# Fitting a nanobody to the loops and helices of oligoribonuclease

How do you grip a protein surface where charged and greasy groups sit side by side? Covering the greasy parts pays, but stripping water from a nearby charge is costly unless it finds a partner. Bacterial oligoribonuclease, an enzyme that degrades very short RNAs, poses this problem on a patch of loops and helices.

The target sequence: MKKEKPTPAYVWFDTEYTTLELENARLLQVAAMITDRDLERLHPPEEDFNRCVRLPRNAGLSSWVKRNLAGLIERCRGPEAVPADEIDGLLCDYIDRWLGLPKDEIELRPVLAGNSIHADWFLARRFCPAFLTRMHYRLLDVSALKIQWKDRGEGEELNKSDPQQVARYFPEADVDRAAEHDALYDIKASAAELAYYRERFGI

The starting binder, a 116-residue nanobody: QVQLQESGGGLVQAGGSLRLSCAASGNIYYFNRLGWYRQAPGKEREFVAGISWRRTKYADSVKGRFTISRDNAKNTVYLQMNSLKPEDTAVYYCAARRVVNGETYWGQGTQVTVSS

Here is the predicted structure of the unmutated complex.
Amino acid sequence: MKKEKPTPAYVWFDTEYTTLELENARLLQVAAMITDRDLERLHPPEEDFNRCVRLPRNAGLSSWVKRNLAGLIERCRGPEAVPADEIDGLLCDYIDRWLGLPKDEIELRPVLAGNSIHADWFLARRFCPAFLTRMHYRLLDVSALKIQWKDRGEGEELNKSDPQQVARYFPEADVDRAAEHDALYDIKASAAELAYYRERFGI
Amino acid sequence: QVQLQESGGGLVQAGGSLRLSCAASGNIYYFNRLGWYRQAPGKEREFVAGISWRRTKYADSVKGRFTISRDNAKNTVYLQMNSLKPEDTAVYYCAARRVVNGETYWGQGTQVTVSS
């Protein structure tokens, strides 16, 4: 026996959506990337999952969404938008392509990772249930580490708006500029933030 | 499912150079870890160099002297070995790992002998 079982991958996952009332939210963007636990990519950066989701012209939008996500809304109403009921299948194809068929052993399933990942998990339960059957039931929420770091009161937070700091802590990010309110940038920033806290906490 | 075939080994004097090639039967674009390992007589197989899509890694003992590269169009991984020392004498193995099944594929090895 020369081979060891691989450790589970992390699926970095983030969504943009229309409201904090998650029961009523519509998806606007879904982004994902896959790393190992050491934050090395398990697919080329060109293969990052990034889709905007079709939004009906008559969908109600809050003032904040209209002001802060205007470019995304335009894309969600344009020709590149994917119907909401197709996102689950596309995510499944992406996972299956890079991680293989669903694992019988729960401990080999990838772990969903990000900031405040419970919100994205809730939306995935509504919109992407087959995708979630491929995931471990536990979540890697970088926001839990953020809380612990802030409670110490002794250090600065990582500047996630600075792509050079993101690249410093997550060199595999392949980013050269920030993209505010962009789920694809945000998952790379979340991975960098995990690396930052690992260094701060010695873990 | 993928076959790896090394070439370019041989006998070389200390201080010399040698280039190893590893031809793959499949599309190496999909391999997240490509690399070279070596095994000297009576010793365990050890890591030499590795390459992903964006990054290279080297064992401390070869850093600065060896360079790994990949040519996806030719489905080939290379190891350029410069400033060779007698302690570099070993059988060199090409290795490839594809995420889909978690398996590592190995070549049969090529002998590198560095004489003093």
């Amino acid at each position: 026996m020369k081979k060891e079982k691989p450790t589970p991958a992390y699926v970095w996952f983030d969504t943009e959506y229309t409201t904090l009332e998650l029961e009523n939210a519509r998806l606007l963007q879904v982004a994902a990337m896959i790393t190992d636990r050491d934050l090395e990519r398990l697919h080329p950066p060109e293969e990052d999952f990034n889709r905007c989701v079709r939004l009906p012209r008559n969908a109600g939008l809050s003032s904040w969404v209209k002001r802060n996500l205007a470019g995304l809304i335009e894309r969600c109403r344009g020709p590149e938008a994917v119907p909401a009921d197709e996102i689950d299948g596309l995510l499944c194809d992406y996972i299956d392509r890079w991680l293989g068929l669903p694992k019988d052993e729960i401990e080999l399933r990838p772990v969903l990772a990000g900031n405040s990942i419970h919100a994205d998990w809730f939306l995935a339960r509504r919109f992407c249930p087959a995708f979630l059957t491929r995931m471990h039931y536990r979540l890697l929420d970088v926001s839990a580490l953020k809380i612990q770091w802030k409670d110490r009161g002794e250090g600065e937070e990582l500047n996630k708006s600075d792509p050079q700091q993101v690249a410093r802590y997550f060199p595999e990010a392949d980013v050269d500029r920030a993209a505010e309110h962009d789920a694809l940038y945000d998952i790379k920033a979340s991975a960098a933030e995990l690396a930052y806290y690992r260094e701060r906490f010695g873990i | 499912q993928v076959q790896l075939q090394e070439s370019g080994g041989g006998l070389v004097q200390a201080g010399g150079s040698l280039r190893l090639s590893c031809a793959a039967s499949g599309n190496i674009y999909y391999f997240n870890r490509l690399g070279w390992y070596r095994q000297a007589p009576g010793k365990e197989r050890e890591f030499v160099a590795g390459i992903s899509w964006r990054r290279t890694k080297y064992a401390d003992s070869v850093k600065g002297r060896f360079t790994i590269s990949r040519d996806n169009a030719k489905n080939t991984v290379y190891l350029q070995m410069n400033s060779l020392k007698p302690e570099d004498t070993a059988v060199y193995y090409c290795a490839a790992r594809r995420v889909v099944n978690g398996e590592t594929y190995w070549g049969q090895g090529t002998q590198v002998t560095v004489s003093s």

Nothing here is measured: all structures and effects on binding are computed predictions. Numbering runs sequentially along each chain, without an antibody numbering scheme.

The nanobody begins with all three binding loops engaged. In CDR1, Tyr29 and Tyr30 meet the target's Pro44, Glu47, Arg97 and Trp98. In CDR2, Trp53 covers the target's Leu42, His43 and Pro44, while Arg54 pairs with acidic residues. In CDR3, Val99 and Val100 touch the target's Leu42 and Gly100. At each step, a script mutates the best design so far, called the parent.

## CDR1 and CDR3

Q: With p.Asn32Gln/p.Asn101Asp, does the binder become less sticky toward the target?

A: No, it is predicted to become stickier. In CDR1, Asn32 only grazes the target's Arg41 and Leu42, whereas glutamine, one carbon longer, rests against Leu42. Position 101 in CDR3 has no lasting contact either way. The extra reach is a plausible explanation, though the mutations are not separated. Both are carried forward.

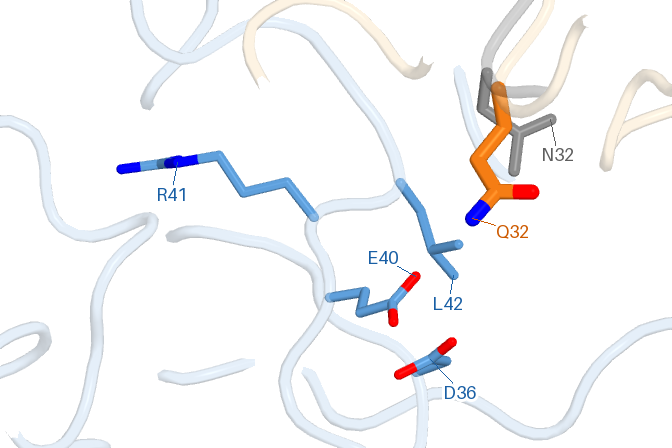
The binder's p.Asn32Gln, old side chain gray and new orange, with target Asp36, Glu40, Arg41 and Leu42 in blue. These views use one predicted model apiece and draw its polar contacts as dashes; the text goes by what most predictions agree on, which may be fewer bonds.

Q: How would binding shift if the binder took on p.Tyr29Lys/p.Tyr30Phe?

A: It would likely weaken, according to the model. In the parent, Tyr29 lies against target Pro44 and hydrogen-bonds to Glu47, while Tyr30 leans on target Trp98. The variant cannot be placed reliably. Lysine might seem a natural partner for glutamate, but it lacks a flat ring, and phenylalanine lacks a hydroxyl. Either loss could matter, and the parent stays.

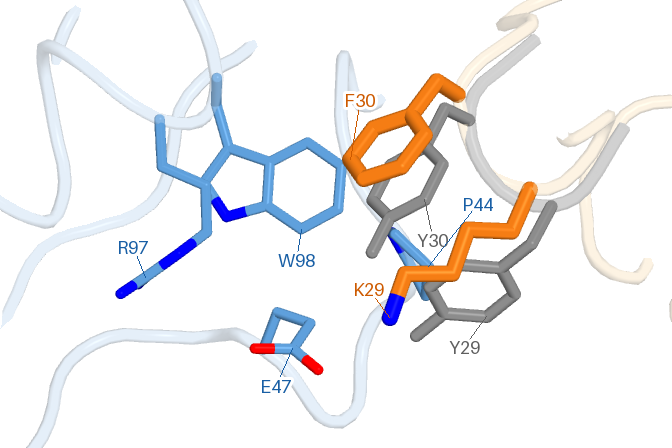
The binder's p.Tyr29Lys/p.Tyr30Phe with target Pro44, Glu47, Arg97 and Trp98.

Q: Would the binder bind better or worse after p.Arg97Tyr/p.Arg98Phe?

A: Better, the model predicts. In CDR3, Arg97 has a salt bridge to target Glu4 and a hydrogen bond to Thr7; tyrosine merely brushes Thr7. Position 98 holds no contact before or after. The binder's Gln32 gains a hydrogen bond to the target's Leu42 backbone, while Val99 and Val100 leave target Leu42 and Trp98. These mixed changes do not clearly explain the gain. The variant becomes the parent.

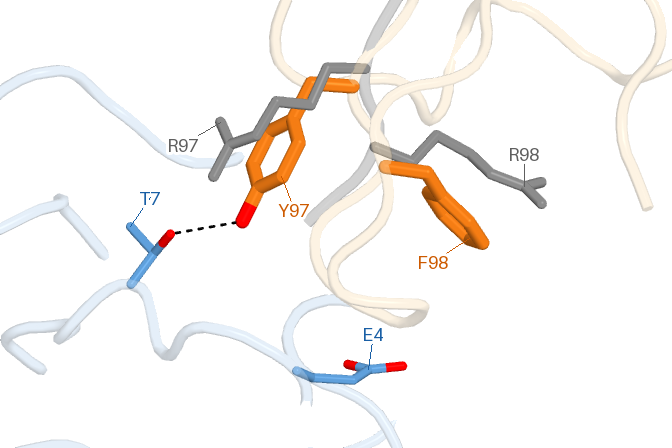
The binder's p.Arg97Tyr/p.Arg98Phe with target Glu4 and Thr7.

Q: Does p.Gln32Phe/p.Asp101Thr make the binder less sticky?

A: Yes, less sticky in the prediction. Phe32 touches target Glu40 and Leu42, but its ring cannot reproduce glutamine's hydrogen bond to the Leu42 backbone. Thr101 loses the aspartate's faint contact with target Glu4. The binder shifts, and its Ser52 gains a hydrogen bond to Glu40. Position 32 may need a polar tip more than a larger greasy surface. Neither mutation is kept.

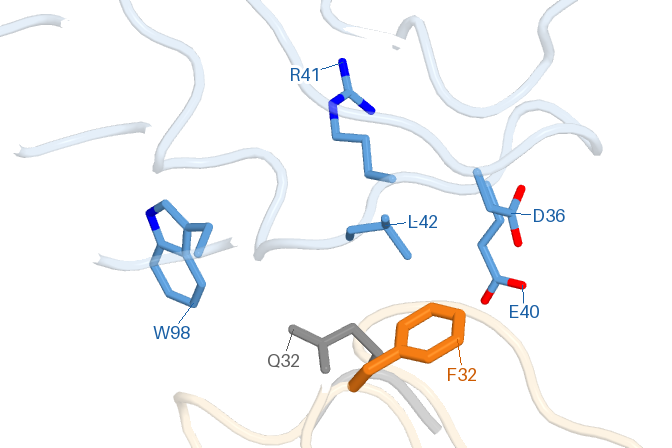
The binder's p.Gln32Phe with target Asp36, Glu40, Arg41, Leu42 and Trp98.

## CDR2 and the neighbouring loops

Q: How would binding respond to p.Arg54Ser/p.Arg55Gly?

A: It would probably not shift, by the model's estimate. Arg54 gives up target Pro45 and its salt bridges to Glu46 and Asp174, and Arg55 gives up its bridge to Glu172. In a shifted pose, Ser54 touches target Glu40 and hydrogen-bonds to Glu172 and the Arg41 backbone. Gly55 holds nothing, and the binder's Trp53 leaves Leu42. The new bonds may offset the lost ones. The parent remains.

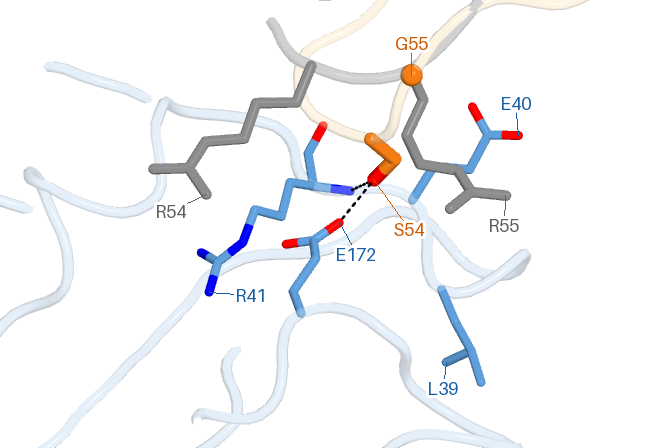
The binder's p.Arg54Ser/p.Arg55Gly with target Leu39, Glu40, Arg41 and Glu172, the old binder laid onto the new pose.

Q: Is binding better or worse after p.Trp53Glu/p.Tyr97Thr?

A: Far worse, the prediction says. The parent's Trp53 spreads across target Leu42, His43 and Pro44, while Tyr97 only skims Thr7. The variant has no dependable placement. Position 53 is the likelier culprit, since a broad ring gives way to a negative charge facing a largely nonpolar stretch, with acids nearby. The pair is discarded.

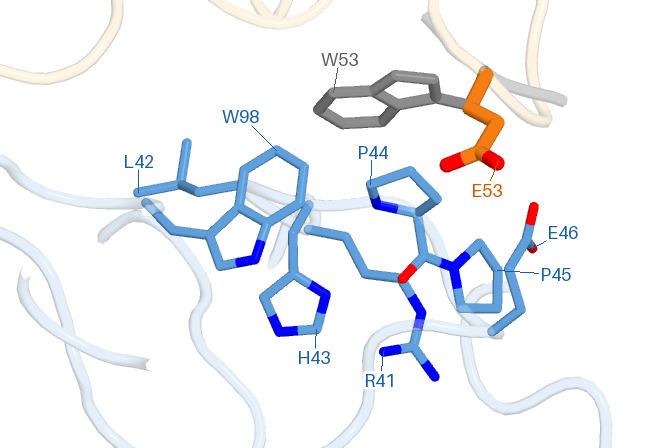
The binder's p.Trp53Glu with target Arg41 through Glu46 and Trp98, the variant laid onto the parent's pose.

Q: With p.Arg54Ser/p.Val100Ala, is the binder less sticky?

A: Yes, it is expected to be. Ser54 trades arginine's Pro45 contact and salt bridges for a hydrogen bond to target Glu172. In CDR3, Val100 sits against target Leu99 and Gly100, whereas alanine only grazes them and Lys103. The pose moves, bringing the binder's Arg55 onto Glu40 and taking Trp53 off Leu42. With two loops changed, the cost cannot be assigned to one. The parent stands.

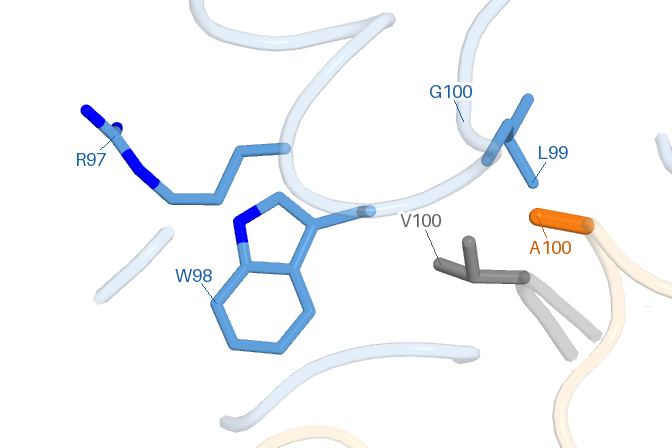
The binder's p.Val100Ala with target Arg97, Trp98, Leu99 and Gly100.

Q: What would p.Tyr29His/p.Val100Tyr do to binding?

A: It would likely weaken greatly, as modelled. Tyr29 normally touches target Pro44 and Trp98 while bonding to Glu47, and Val100 meets target Leu99 and Gly100. No trustworthy complex emerges for the variant. Histidine may be too short to reach Glu47, and tyrosine may crowd the target's loop. Both are dropped.

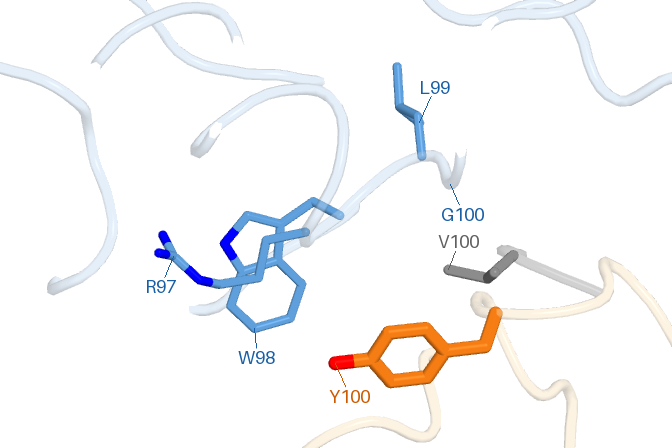
The binder's p.Val100Tyr with target Arg97, Trp98, Leu99 and Gly100, the variant laid onto the parent's pose.

Q: Would the binder do better or worse with p.Tyr29Phe/p.Arg55Asn?

A: Much worse, the model suggests. Phe29 lacks the hydroxyl that bonds to target Glu47, and Asn55 lacks the charge that pairs with target Glu172. The variant's position is uncertain, so its contacts cannot be read. Removing polar links from both loops together may be too much. The parent is unchanged.

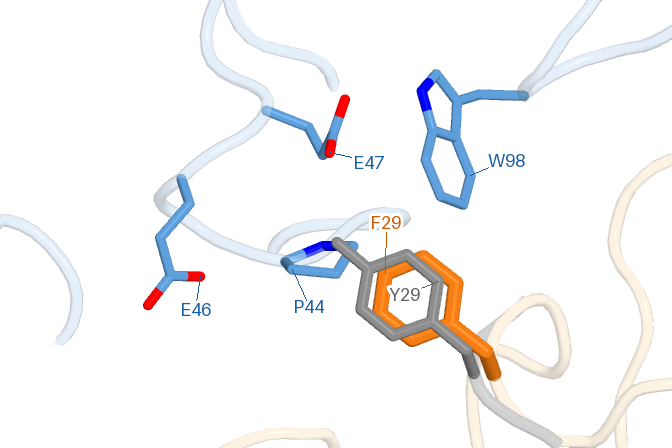
The binder's p.Tyr29Phe with target Pro44, Glu46, Glu47 and Trp98.

## CDR3 and the flanks of the interface

Q: Does p.Val100Gly leave the binder less sticky?

A: No, it is computed to be stickier. Valine's contact with target Leu99 and Gly100 fades to a light touch on those residues and Lys103, but the pose shifts. The binder's Phe98 now reaches target Trp98 and Gly100, and Trp53 also reaches Trp98, while Arg55 leaves Glu172.

This mutation stands alone, so it earns the credit. Glycine, with no side chain and an unusually flexible backbone, probably lets the neighbouring ring settle onto the target. The variant is the new parent.

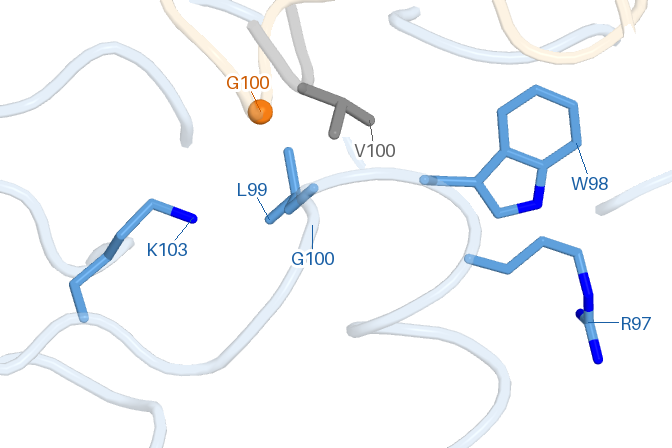
The binder's p.Val100Gly with target Arg97, Trp98, Leu99, Gly100 and Lys103.

Q: How would binding change with p.Arg54Lys/p.Glu103Leu?

A: It would probably hold steady, the model indicates. Arg54 touches target Pro45 and pairs with Glu46, whereas lysine only brushes Glu46. Position 103 in CDR3 is unengaged with either residue. The salt bridge may be worth little, as is common where water competes for both charges. The parent is retained.

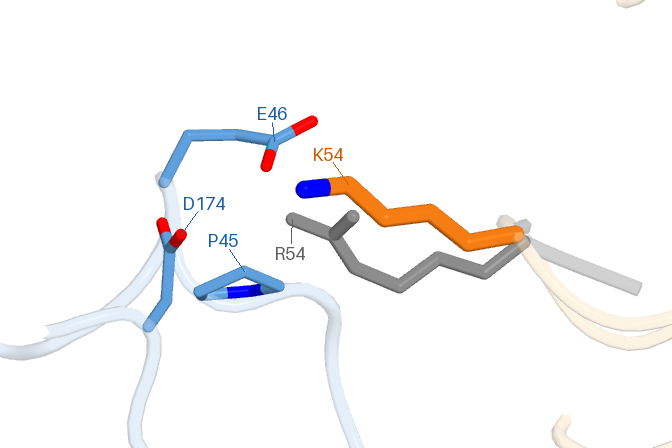
The binder's p.Arg54Lys with target Pro45, Glu46 and Asp174.

Q: Better or worse after p.Ser52Thr/p.Arg54Lys?

A: Neither; predicted binding is similar. Position 52 in CDR2 makes no lasting contact as serine or threonine. Lys54 keeps the contact with target Pro45 but loses the bridge to Glu46, again suggesting that this bridge is dispensable. Neither mutation is adopted.

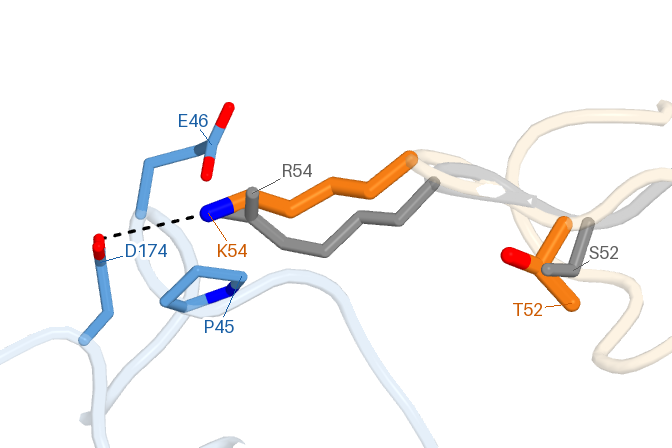
The binder's p.Arg54Lys/p.Ser52Thr with target Pro45, Glu46 and Asp174.

Q: Is the p.Tyr29Phe/p.Gly102Val variant less sticky?

A: Yes, the model expects so. Phe29 preserves the ring's contacts with target Pro44, Glu47 and Trp98, but loses the hydrogen bond to Glu47. Position 102 stays off the target throughout. This points to the tyrosine hydroxyl, although valine could also restrict CDR3's shape. The parent stays.

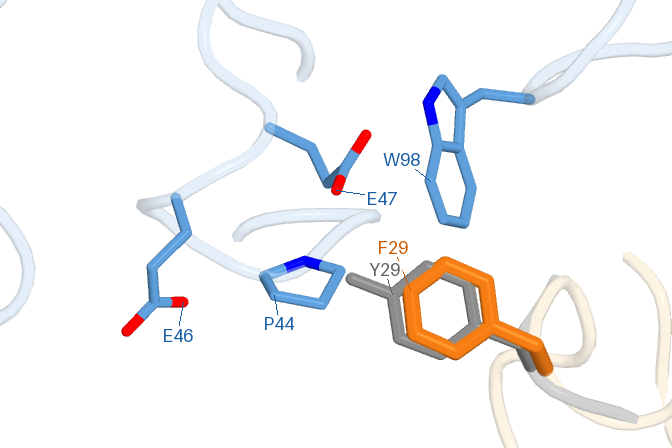
The binder's p.Tyr29Phe with target Pro44, Glu46, Glu47 and Trp98.

## The CDR2 and CDR3 faces

Q: Which way would binding move with p.Arg55Gly/p.Glu103Leu?

A: It would probably strengthen, in the model. Neither position has a stable target contact before or after, so the effect appears indirect. The binder's Trp53 gains target Arg41 and Pro45 while leaving Trp98, Arg54 hydrogen-bonds to the Arg41 backbone, and Tyr29 leaves Pro44. Glycine may let CDR2 reseat itself, but each mutation has also appeared in a neutral pair, and neither is tested alone. Both join the parent.

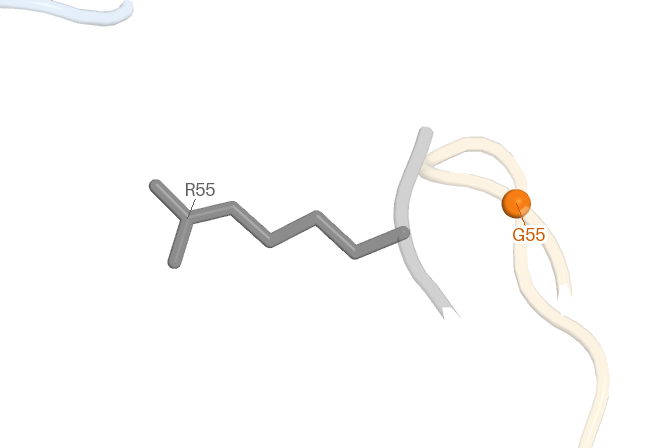
The binder's p.Arg55Gly, with no target residue close enough to be drawn.

Q: Would the binder fare better or worse with p.Arg54Ser/p.Phe98Arg?

A: Worse, going by the prediction. Ser54 touches target Glu40 but gives up arginine's Glu172 salt bridge and its bond to the Arg41 backbone. Phe98 covers target Trp98, Leu99 and Gly100, whereas arginine finds no hold there. The binder's Tyr29 regains Pro44, and Trp53 loses Pro45. Losing the ring from a greasy patch plausibly contributes, alongside the CDR2 losses. The pair is not kept.

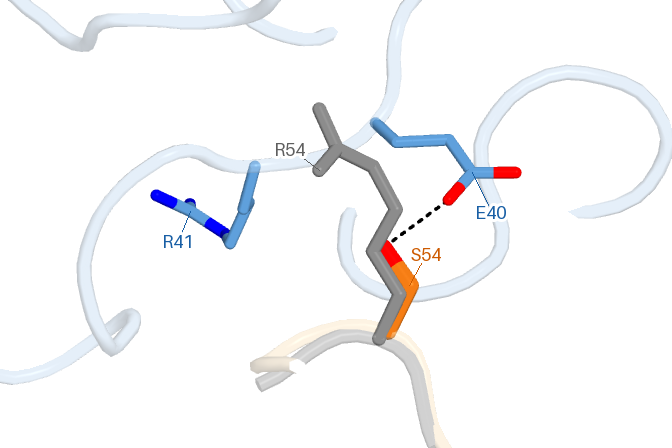
The binder's p.Arg54Ser with target Glu40 and Arg41, the old binder laid onto the new pose.

Q: Does the binder lose stickiness with p.Phe98Tyr/p.Gly100Ser?

A: Yes, a great deal is predicted to go. In the parent, Phe98 lies on target Trp98, Leu99 and Gly100, and the backbone of the binder's Gly100 hydrogen-bonds to target Lys103. The model cannot settle on a placement for the variant. Tyrosine may bury an unpartnered hydroxyl, or serine may disfavor the loop shape that glycine allows. The parent remains.

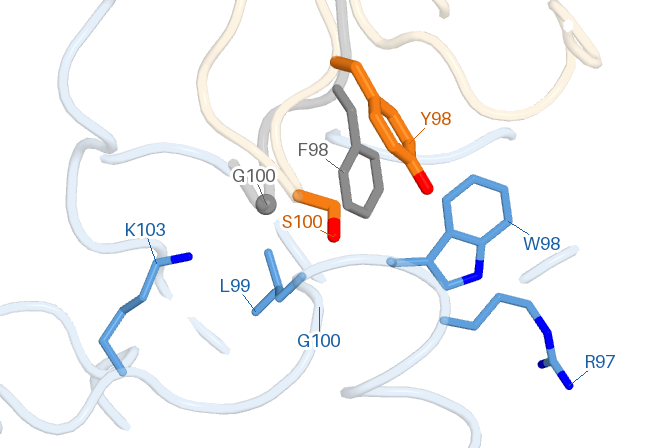
The binder's p.Phe98Tyr/p.Gly100Ser with target Arg97, Trp98, Leu99, Gly100 and Lys103.

## The whole interface

The best design overall carries p.Asn32Gln/p.Arg55Gly/p.Arg97Tyr/p.Arg98Phe/p.Val100Gly/p.Asn101Asp/p.Glu103Leu. It is predicted to bind far better than the starting nanobody, with a confidently modelled interface.

Its sequence: QVQLQESGGGLVQAGGSLRLSCAASGNIYYFQRLGWYRQAPGKEREFVAGISWRGTKYADSVKGRFTISRDNAKNTVYLQMNSLKPEDTAVYYCAAYFVGDGLTYWGQGTQVTVSS

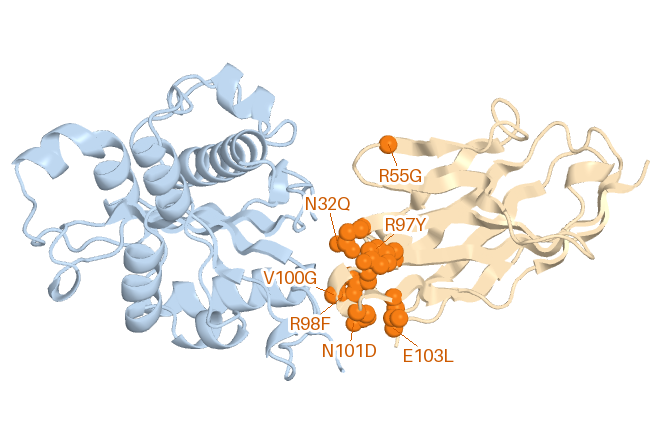
The final complex, target pale blue and binder pale orange, with side chains that differ from the start as orange spheres.

## What this target wants

The predictions favor aromatic rings over the target's nonpolar patches. The binder's Trp53 covers target Arg41, His43, Pro44, Pro45 and Glu172. Tyr29, Tyr30 and Phe98 gather around target Trp98, with Phe98 extending to Leu99 and Gly100, while Val99 rests on target Leu42.

They also favor well-placed hydrogen bonds: a tyrosine at binder position 29 for target Glu47, and a glutamine at 32 for the Leu42 backbone. Arg54 links the target's Arg41 backbone and Glu172, although lysine is tolerated there in an earlier parent. Glycine is favored at binder position 100, where the backbone meets target Lys103, and it suits position 55 when accompanied by Leu103 in the binder.

The changes to avoid, all inferred from paired mutations, are replacing Tyr29, putting charge at binder position 53 or 98, trading Gln32 for a ring, and restoring a side chain at 100. Salt bridges at the edges appear more negotiable than these close fits.